# Nanobody recognition of a bacterial N-acetyltransferase

The target, a bacterial N-acetyltransferase: MNIKNEEHGAKGAFFIEGDDGEWIAEMTYRKIAGGSTIIVDHTEVDDSLQGKGVGKDLVEAGVDFARKNNIKIVAQCSFAKKVIDETPEFQDVLAD

The starting nanobody, numbered sequentially along its chain: EVQLVESGGGLVQPGGSLRLSCAASGRPVSGLIMAWYRQAPGKGRELVAGIAGRGRTYYADSVKGRFTISRDNAKNTLYLQMNSLRPEDTAVYYCVATLPFYLDFLDLPESEWSYWGQGTLVTVSS

Computed backbone of the complex, before any changes:
Amino acid sequence: MNIKNEEHGAKGAFFIEGDDGEWIAEMTYRKIAGGSTIIVDHTEVDDSLQGKGVGKDLVEAGVDFARKNNIKIVAQCSFAKKVIDETPEFQDVLAD
Amino acid sequence: EVQLVESGGGLVQPGGSLRLSCAASGRPVSGLIMAWYRQAPGKGRELVAGIAGRGRTYYADSVKGRFTISRDNAKNTLYLQMNSLRPEDTAVYYCVATLPFYLDFLDLPESEWSYWGQGTLVTVSS
Repeated sequence: MNIKNEEHGAKGAFFIEGDDGEWIAEMTYRKIAGGSTIIVDHTEVDDSLQGKGVGKDLVEAGVDFARKNNIKIVAQCSFAKKVIDETPEFQDVLAD
Repeated sequence: EVQLVESGGGLVQPGGSLRLSCAASGRPVSGLIMAWYRQAPGKGRELVAGIAGRGRTYYADSVKGRFTISRDNAKNTLYLQMNSLRPEDTAVYYCVATLPFYLDFLDLPESEWSYWGQGTLVTVSS
């Protein structure tokens, strides 16, 4: 499973592509505070990928990205918030 | 780099139909949010119809029931089927696209569309 990252302007996403280039799983975010904080605003996983932990993998990719780039996360997405709240090792990247 | 080329504009009588095409290159249309804007003479641009990567659609109230947005992934082409055309539909129609960062078309301001075609003129007149 190959999670990709793309950004354009202040918007970005972590995503998985299907065979036709469509996004079949994604976690979207926007950058604030000059890029030092990202707001994670949406997570969606196609029905074909349900039950495989793909949503958590997307959140983990976002957490790893934030650590690598010294970025803090605001989890507006209820799924991402739940995953981070349940996963103590992800909580070092949360914004206050 | 995504490039968008519109075609299918022309002169049509009121009540007639036209189908606009937008040939895309650079990325699959299935991986884009795409839409049609129009600009009538002397007016600002307005969002007419949109389609998201998962097939969600949007229509402006002024065109609901008359216009249908669709895409053909094999031809990498976006379409706008315009039925029951009225003189007020006269405008230059633009094909636009961006990456699927947005959930809701209402949250997508005009400035956030990354790619714009050159436009195709539709004139609805007797």

All structures and outcomes described here were computed, and none has been tested in the laboratory.

## 1. L99K

The first change, L99K in CDR3, was expected to reduce affinity, so the starting design remained the reference. The leucine had rested against target E6. Although lysine could in principle pair with that acid, the candidate gave no reliable model of the complex, leaving the cause uncertain.

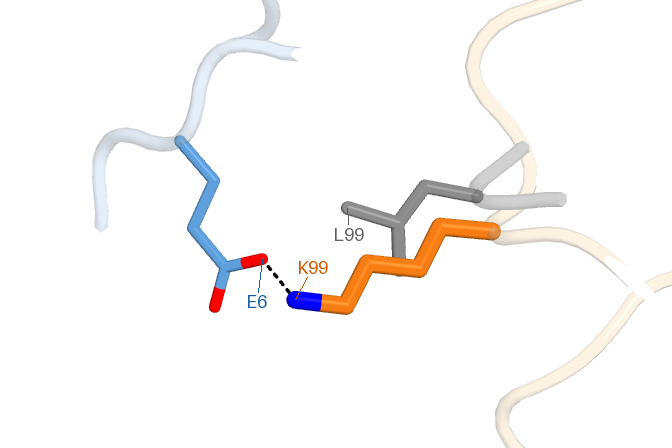
L99K beside target E6, with the old side chain gray, the new one orange and the target residue blue. Dashes in these pictures mark polar contacts in a single prediction; the text follows the consensus of the predictions, so the two can differ.

## 2. S30A

With S30A in CDR1, the nanobody was predicted to bind more tightly, and it became the reference. Serine had formed a hydrogen bond to the backbone of target D20, whereas alanine nestled against D20 and E22. Elsewhere, binder P28 gained contact with target G21, and binder S114 a hydrogen bond to target H8. A closer fit along the target loop may have outweighed the lost bond.

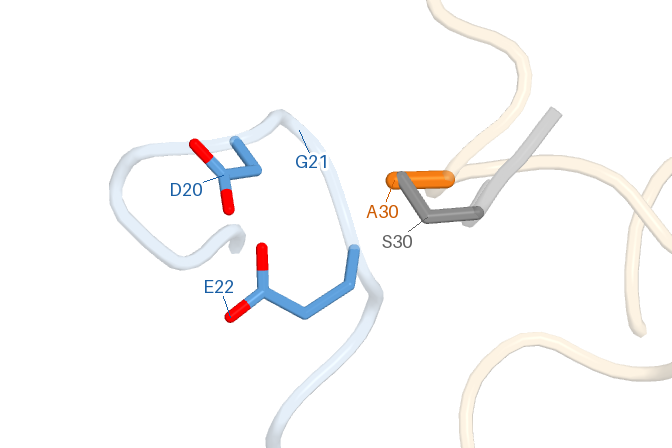
S30A with target D20, G21 and E22.

## 3. A30H

A30H was predicted to bind more weakly than the new reference, and alanine stayed. Histidine still touched target D20 but lost E22, suggesting that a ring fitted this loop less well than a methyl group.

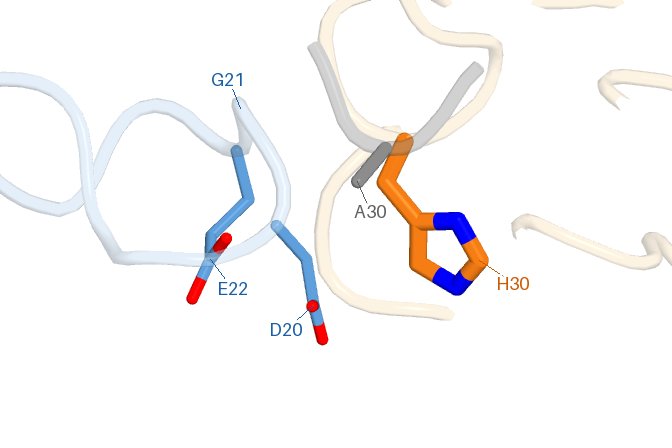
A30H with target D20, G21 and E22.

## 4. R27N

The CDR1 change R27N was expected to reduce affinity greatly and was dropped. Arginine had made a salt bridge with target E6, and with asparagine the nanobody could not be placed with confidence. The shorter, neutral amide probably lacked both the reach and the charge that this acid called for.

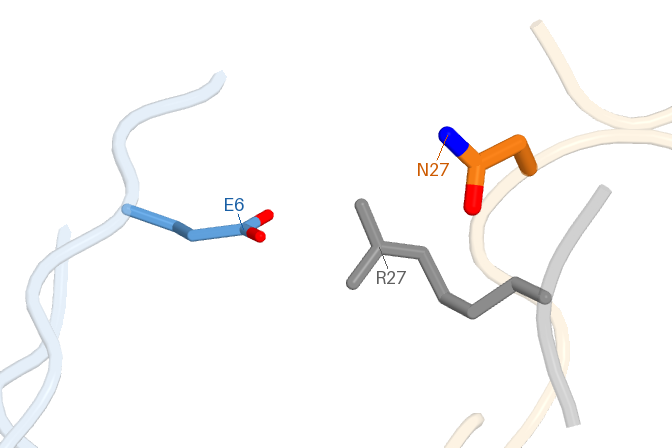
R27N beside target E6.

## 5. L103S

L103S, in CDR3, left predicted affinity essentially unchanged, and the reference kept its leucine. Both side chains lay against target H42, so this contact apparently did not depend on a large hydrophobic group.

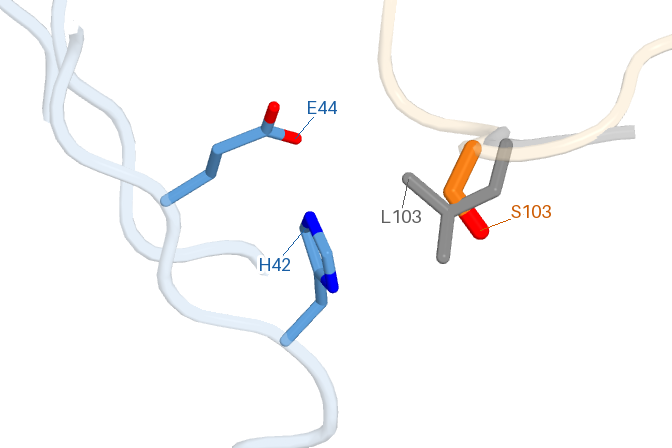
L103S with target H42 and E44.

## 6. R54I

The candidate carrying R54I in CDR2 was predicted to bind far more weakly and was set aside. Arginine had formed salt bridges with target E26, E44 and D46, leaned on E44 and donated a hydrogen bond to the backbone of W23. No dependable binding geometry emerged with isoleucine, a hydrocarbon presumably ill suited to such an acidic patch.

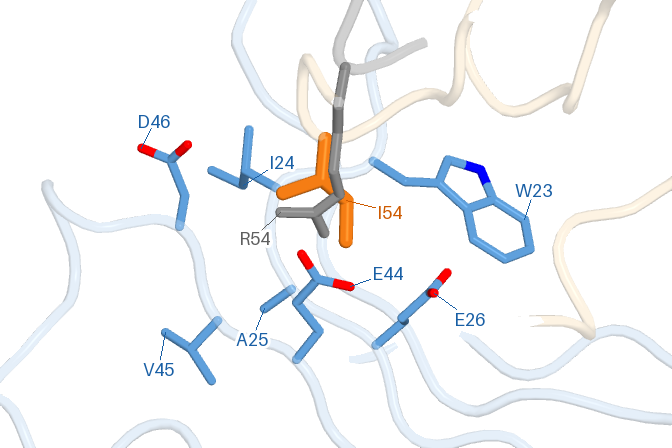
R54I with target residues including W23, E26, E44 and D46.

## 7. S114L

S114L, in CDR3, was expected to enhance affinity and joined S30A in the reference. Serine had both touched and hydrogen-bonded to target H8, while leucine kept only the packing. Binder L99 also lost a contact with target W23. Leucine's broader nonpolar surface may have covered the histidine ring well enough to repay these losses.

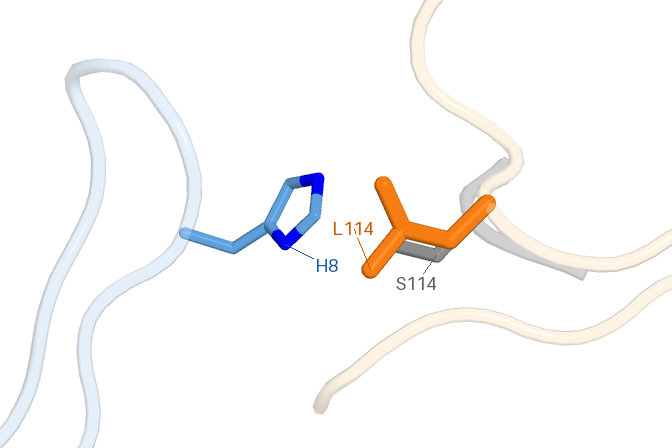
S114L beside target H8.

## 8. D104S

The candidate with D104S, also in CDR3, was predicted to bind more tightly and became the reference. Neither aspartate nor serine made a persistent contact with the target, so direct interactions did not explain the result. Removing a negative charge may have eased repulsion from the acidic target, or altered the loop's preferred shape.

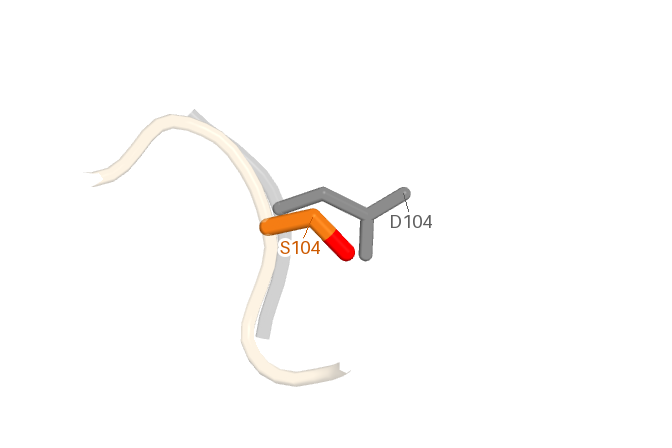
D104S, with no target residue near enough to be drawn.

## 9. A30Y

A30Y was expected to reduce affinity sharply, and alanine was retained. Tyrosine kept contact with target E22 but gave up D20, the reverse of histidine. Neither ring engaged the loop as alanine had, and the larger fared worse, which pointed to limited room at this CDR1 position.

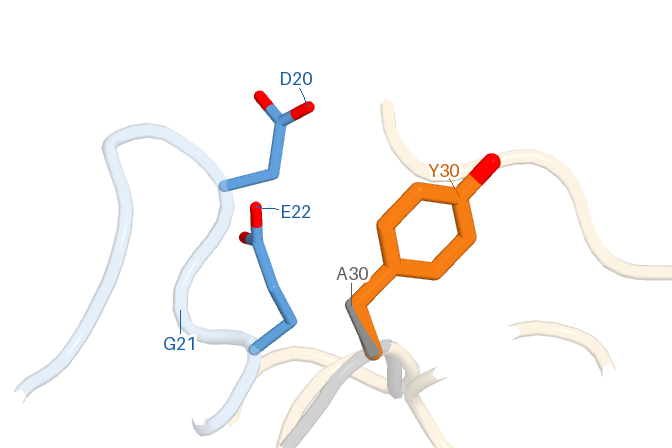
A30Y with target D20, G21 and E22.

## 10. R54K

With R54K, the nanobody was predicted to bind much more weakly, so arginine stayed. Lysine preserved the salt bridges to target E44 and D46, but lost the bridge to E26, the packing against E44 and the hydrogen bond to the W23 backbone. Positive charge alone seemed insufficient. Arginine's flat guanidinium group can donate hydrogen bonds across a wider span than lysine's compact amine, which probably let it tie these partners together.

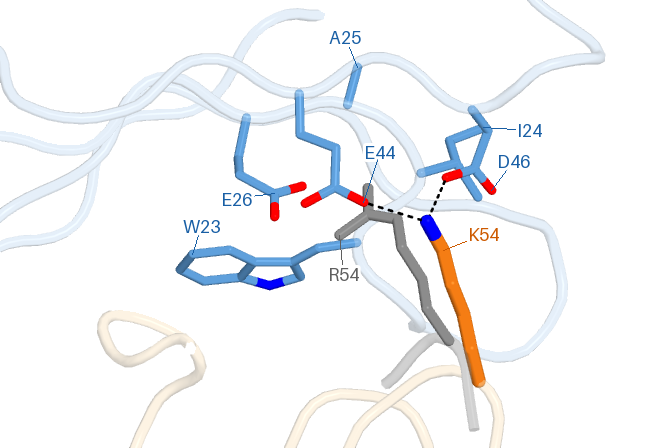
R54K with target residues including W23, E26, E44 and D46.

## 11. F101V

The CDR3 change F101V was expected to reduce affinity greatly and was not kept. Phenylalanine had spread across the target strand residues E6, E7, K11, G12 and A13 and reached W23 as well. Valine held only K11, G12 and W23. Glycine and alanine leave a strand's surface relatively open, and a broad ring probably covered it as a short, branched side chain could not.

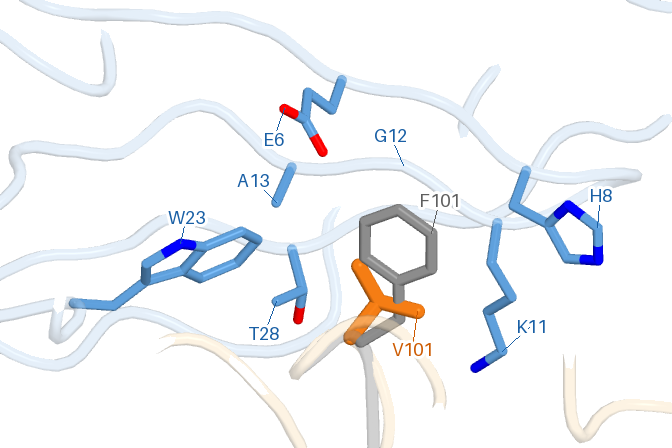
F101V with target residues including E6, K11, G12, A13 and W23.

## 12. P100L

P100L, at the neighboring CDR3 position, was predicted to bind far more weakly, leaving the reference as it was. Leucine met target W23 as proline had, but binder R54 lost its hydrogen bond to that residue's backbone. Proline's compact, rigid ring may have maintained a geometry on which CDR2 also depended.

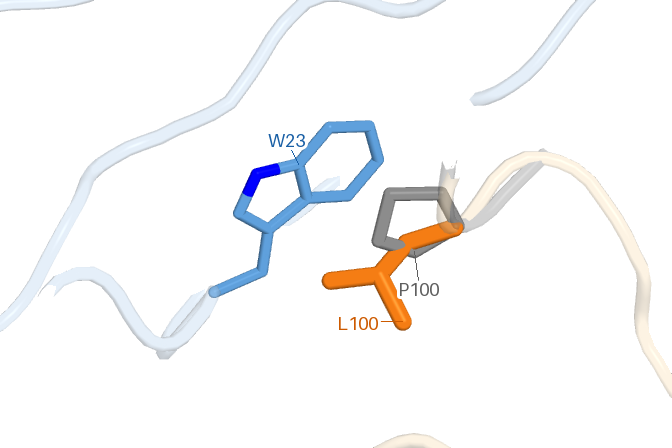
P100L beside target W23.

## 13. F101E

The F101E candidate was predicted to bind much more weakly and was discarded. In place of the ring's extensive contact with the target strands and W23, there was no trustworthy model of the complex. Glutamate removed the aromatic surface and would probably have brought a negative charge close to target E6 and E7.

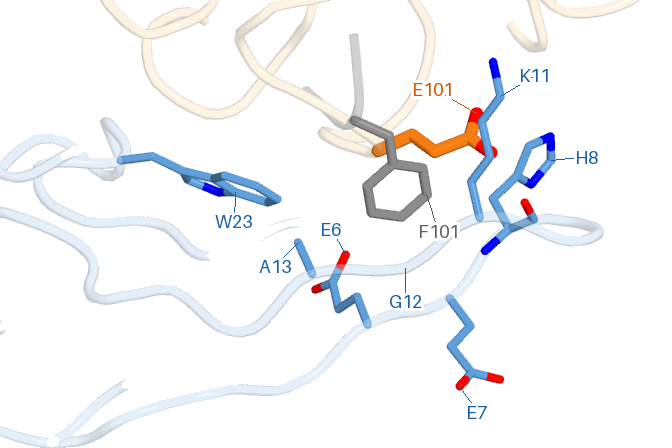
F101E with target residues including E6, E7, K11 and W23.

## 14. P100R

P100R was expected to reduce affinity severely, and proline remained. Arginine kept the contact with target W23 and even added salt bridges to E22 and E26, so the contacts alone did not account for the outcome. As with leucine, losing proline's restraint on the backbone was a plausible cost. Salt bridges can also return little once their charged groups have shed water to form them.

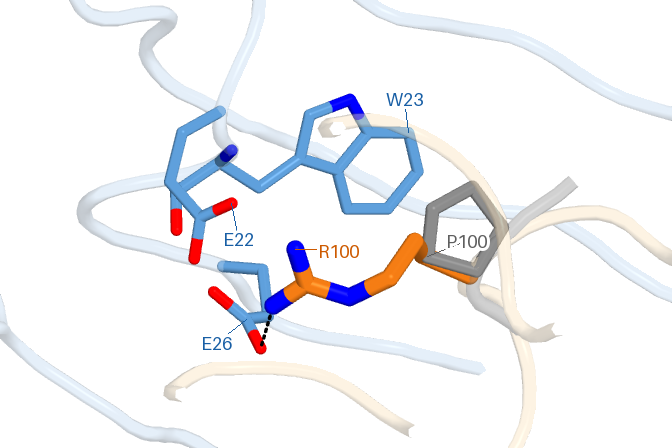
P100R with target E22, W23 and E26.

## 15. Y102L

With Y102L in CDR3, the nanobody was predicted to bind far more weakly, and the change was dropped. Both residues lay against target K11, so no lost partner explained the difference. An aromatic face can cradle a lysine's hydrocarbon chain and attract its charge, and leucine may have reproduced only part of that interaction.

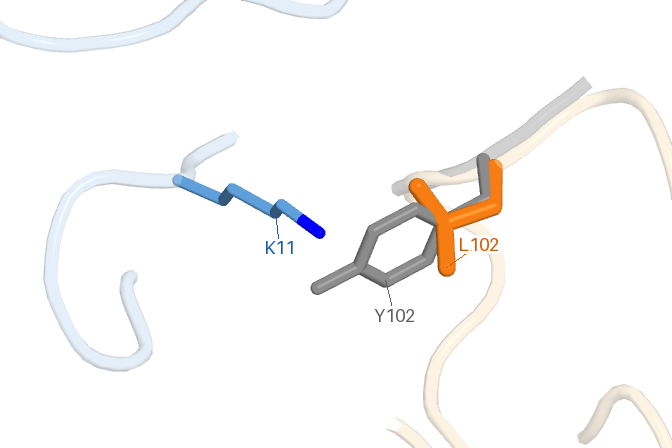
Y102L beside target K11.

## 16. P100I

P100I was expected to reduce affinity greatly and was not carried forward. Proline had sat against target W23, whereas the isoleucine candidate had no convincing placement on the target. Taken with leucine and arginine, this suggested that the position relied on proline's shape or stiffness, for which neither hydrophobic bulk nor charge could substitute.

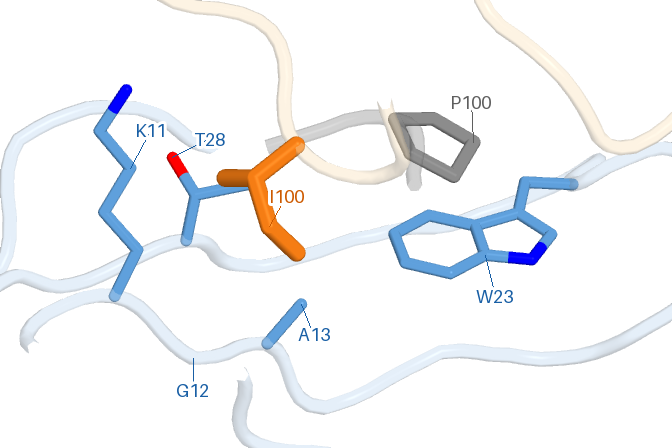
P100I with target K11, G12, A13, W23 and T28.

## 17. F101I

The F101I candidate was predicted to bind much more weakly, so phenylalanine stayed. Like valine, isoleucine retained target K11, G12 and W23 while losing E6, E7 and A13, and a new contact with T28 did not compensate. Every replacement tried here lacked a flat aromatic ring, which appeared to matter beyond hydrophobicity alone.

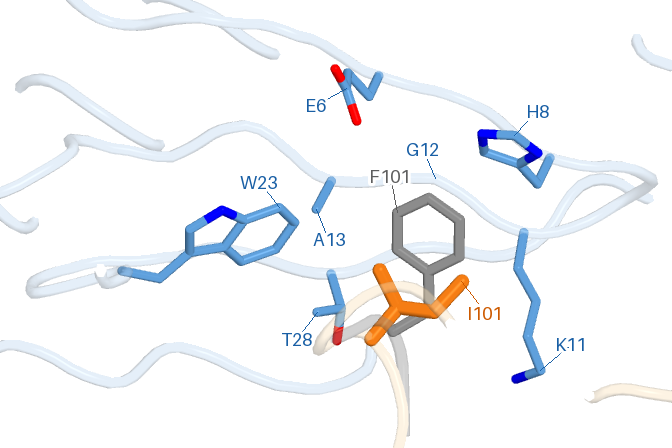
F101I with target residues including K11, G12, W23 and T28.

## What the predictions favored

The best design was candidate 8, which combined S30A, S114L and D104S and was predicted to bind far more tightly than the starting nanobody.

Its sequence: EVQLVESGGGLVQPGGSLRLSCAASGRPVAGLIMAWYRQAPGKGRELVAGIAGRGRTYYADSVKGRFTISRDNAKNTLYLQMNSLRPEDTAVYYCVATLPFYLSFLDLPESEWLYWGQGTLVTVSS

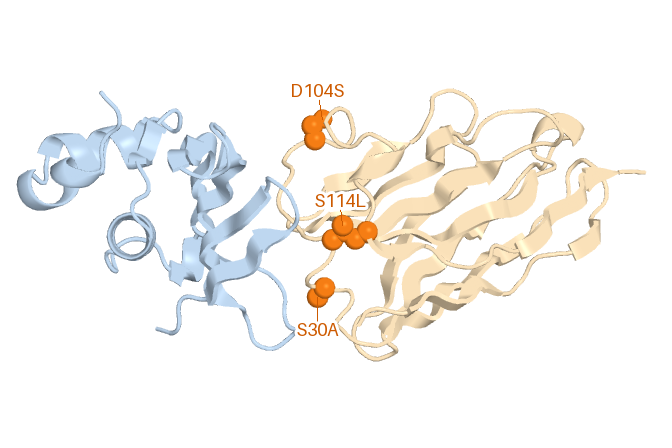
The whole final complex, with the target pale blue, the binder pale orange and the side chains that differ from the start as orange spheres.

The predictions favored a binder that met this target's acids with well-placed arginines. Binder R27 paired with target E6, and binder R54 joined target E26, E44 and D46 to the W23 backbone, a role lysine did not fill. Binder R56 also formed a salt bridge with target E44 in the final model, although it was never varied.

In CDR3, they favored proline at 100 against target W23, phenylalanine at 101 across the target strands, and tyrosine at 102 against target K11. Around this core, the preferred residues were a small alanine at 30 beside target D20 and E22, a nonpolar leucine at 114 against target H8, and serine over aspartate at 104. Position 103 accepted leucine or serine about equally.

The changes to avoid, on these predictions, were bulky rings at 30, lysine at 99, loss of the arginines at 27 and 54, replacement of P100, and nonaromatic side chains at 101 or 102. Keeping a contact, or even adding a salt bridge, did not ensure that predicted affinity would survive a change in side-chain shape.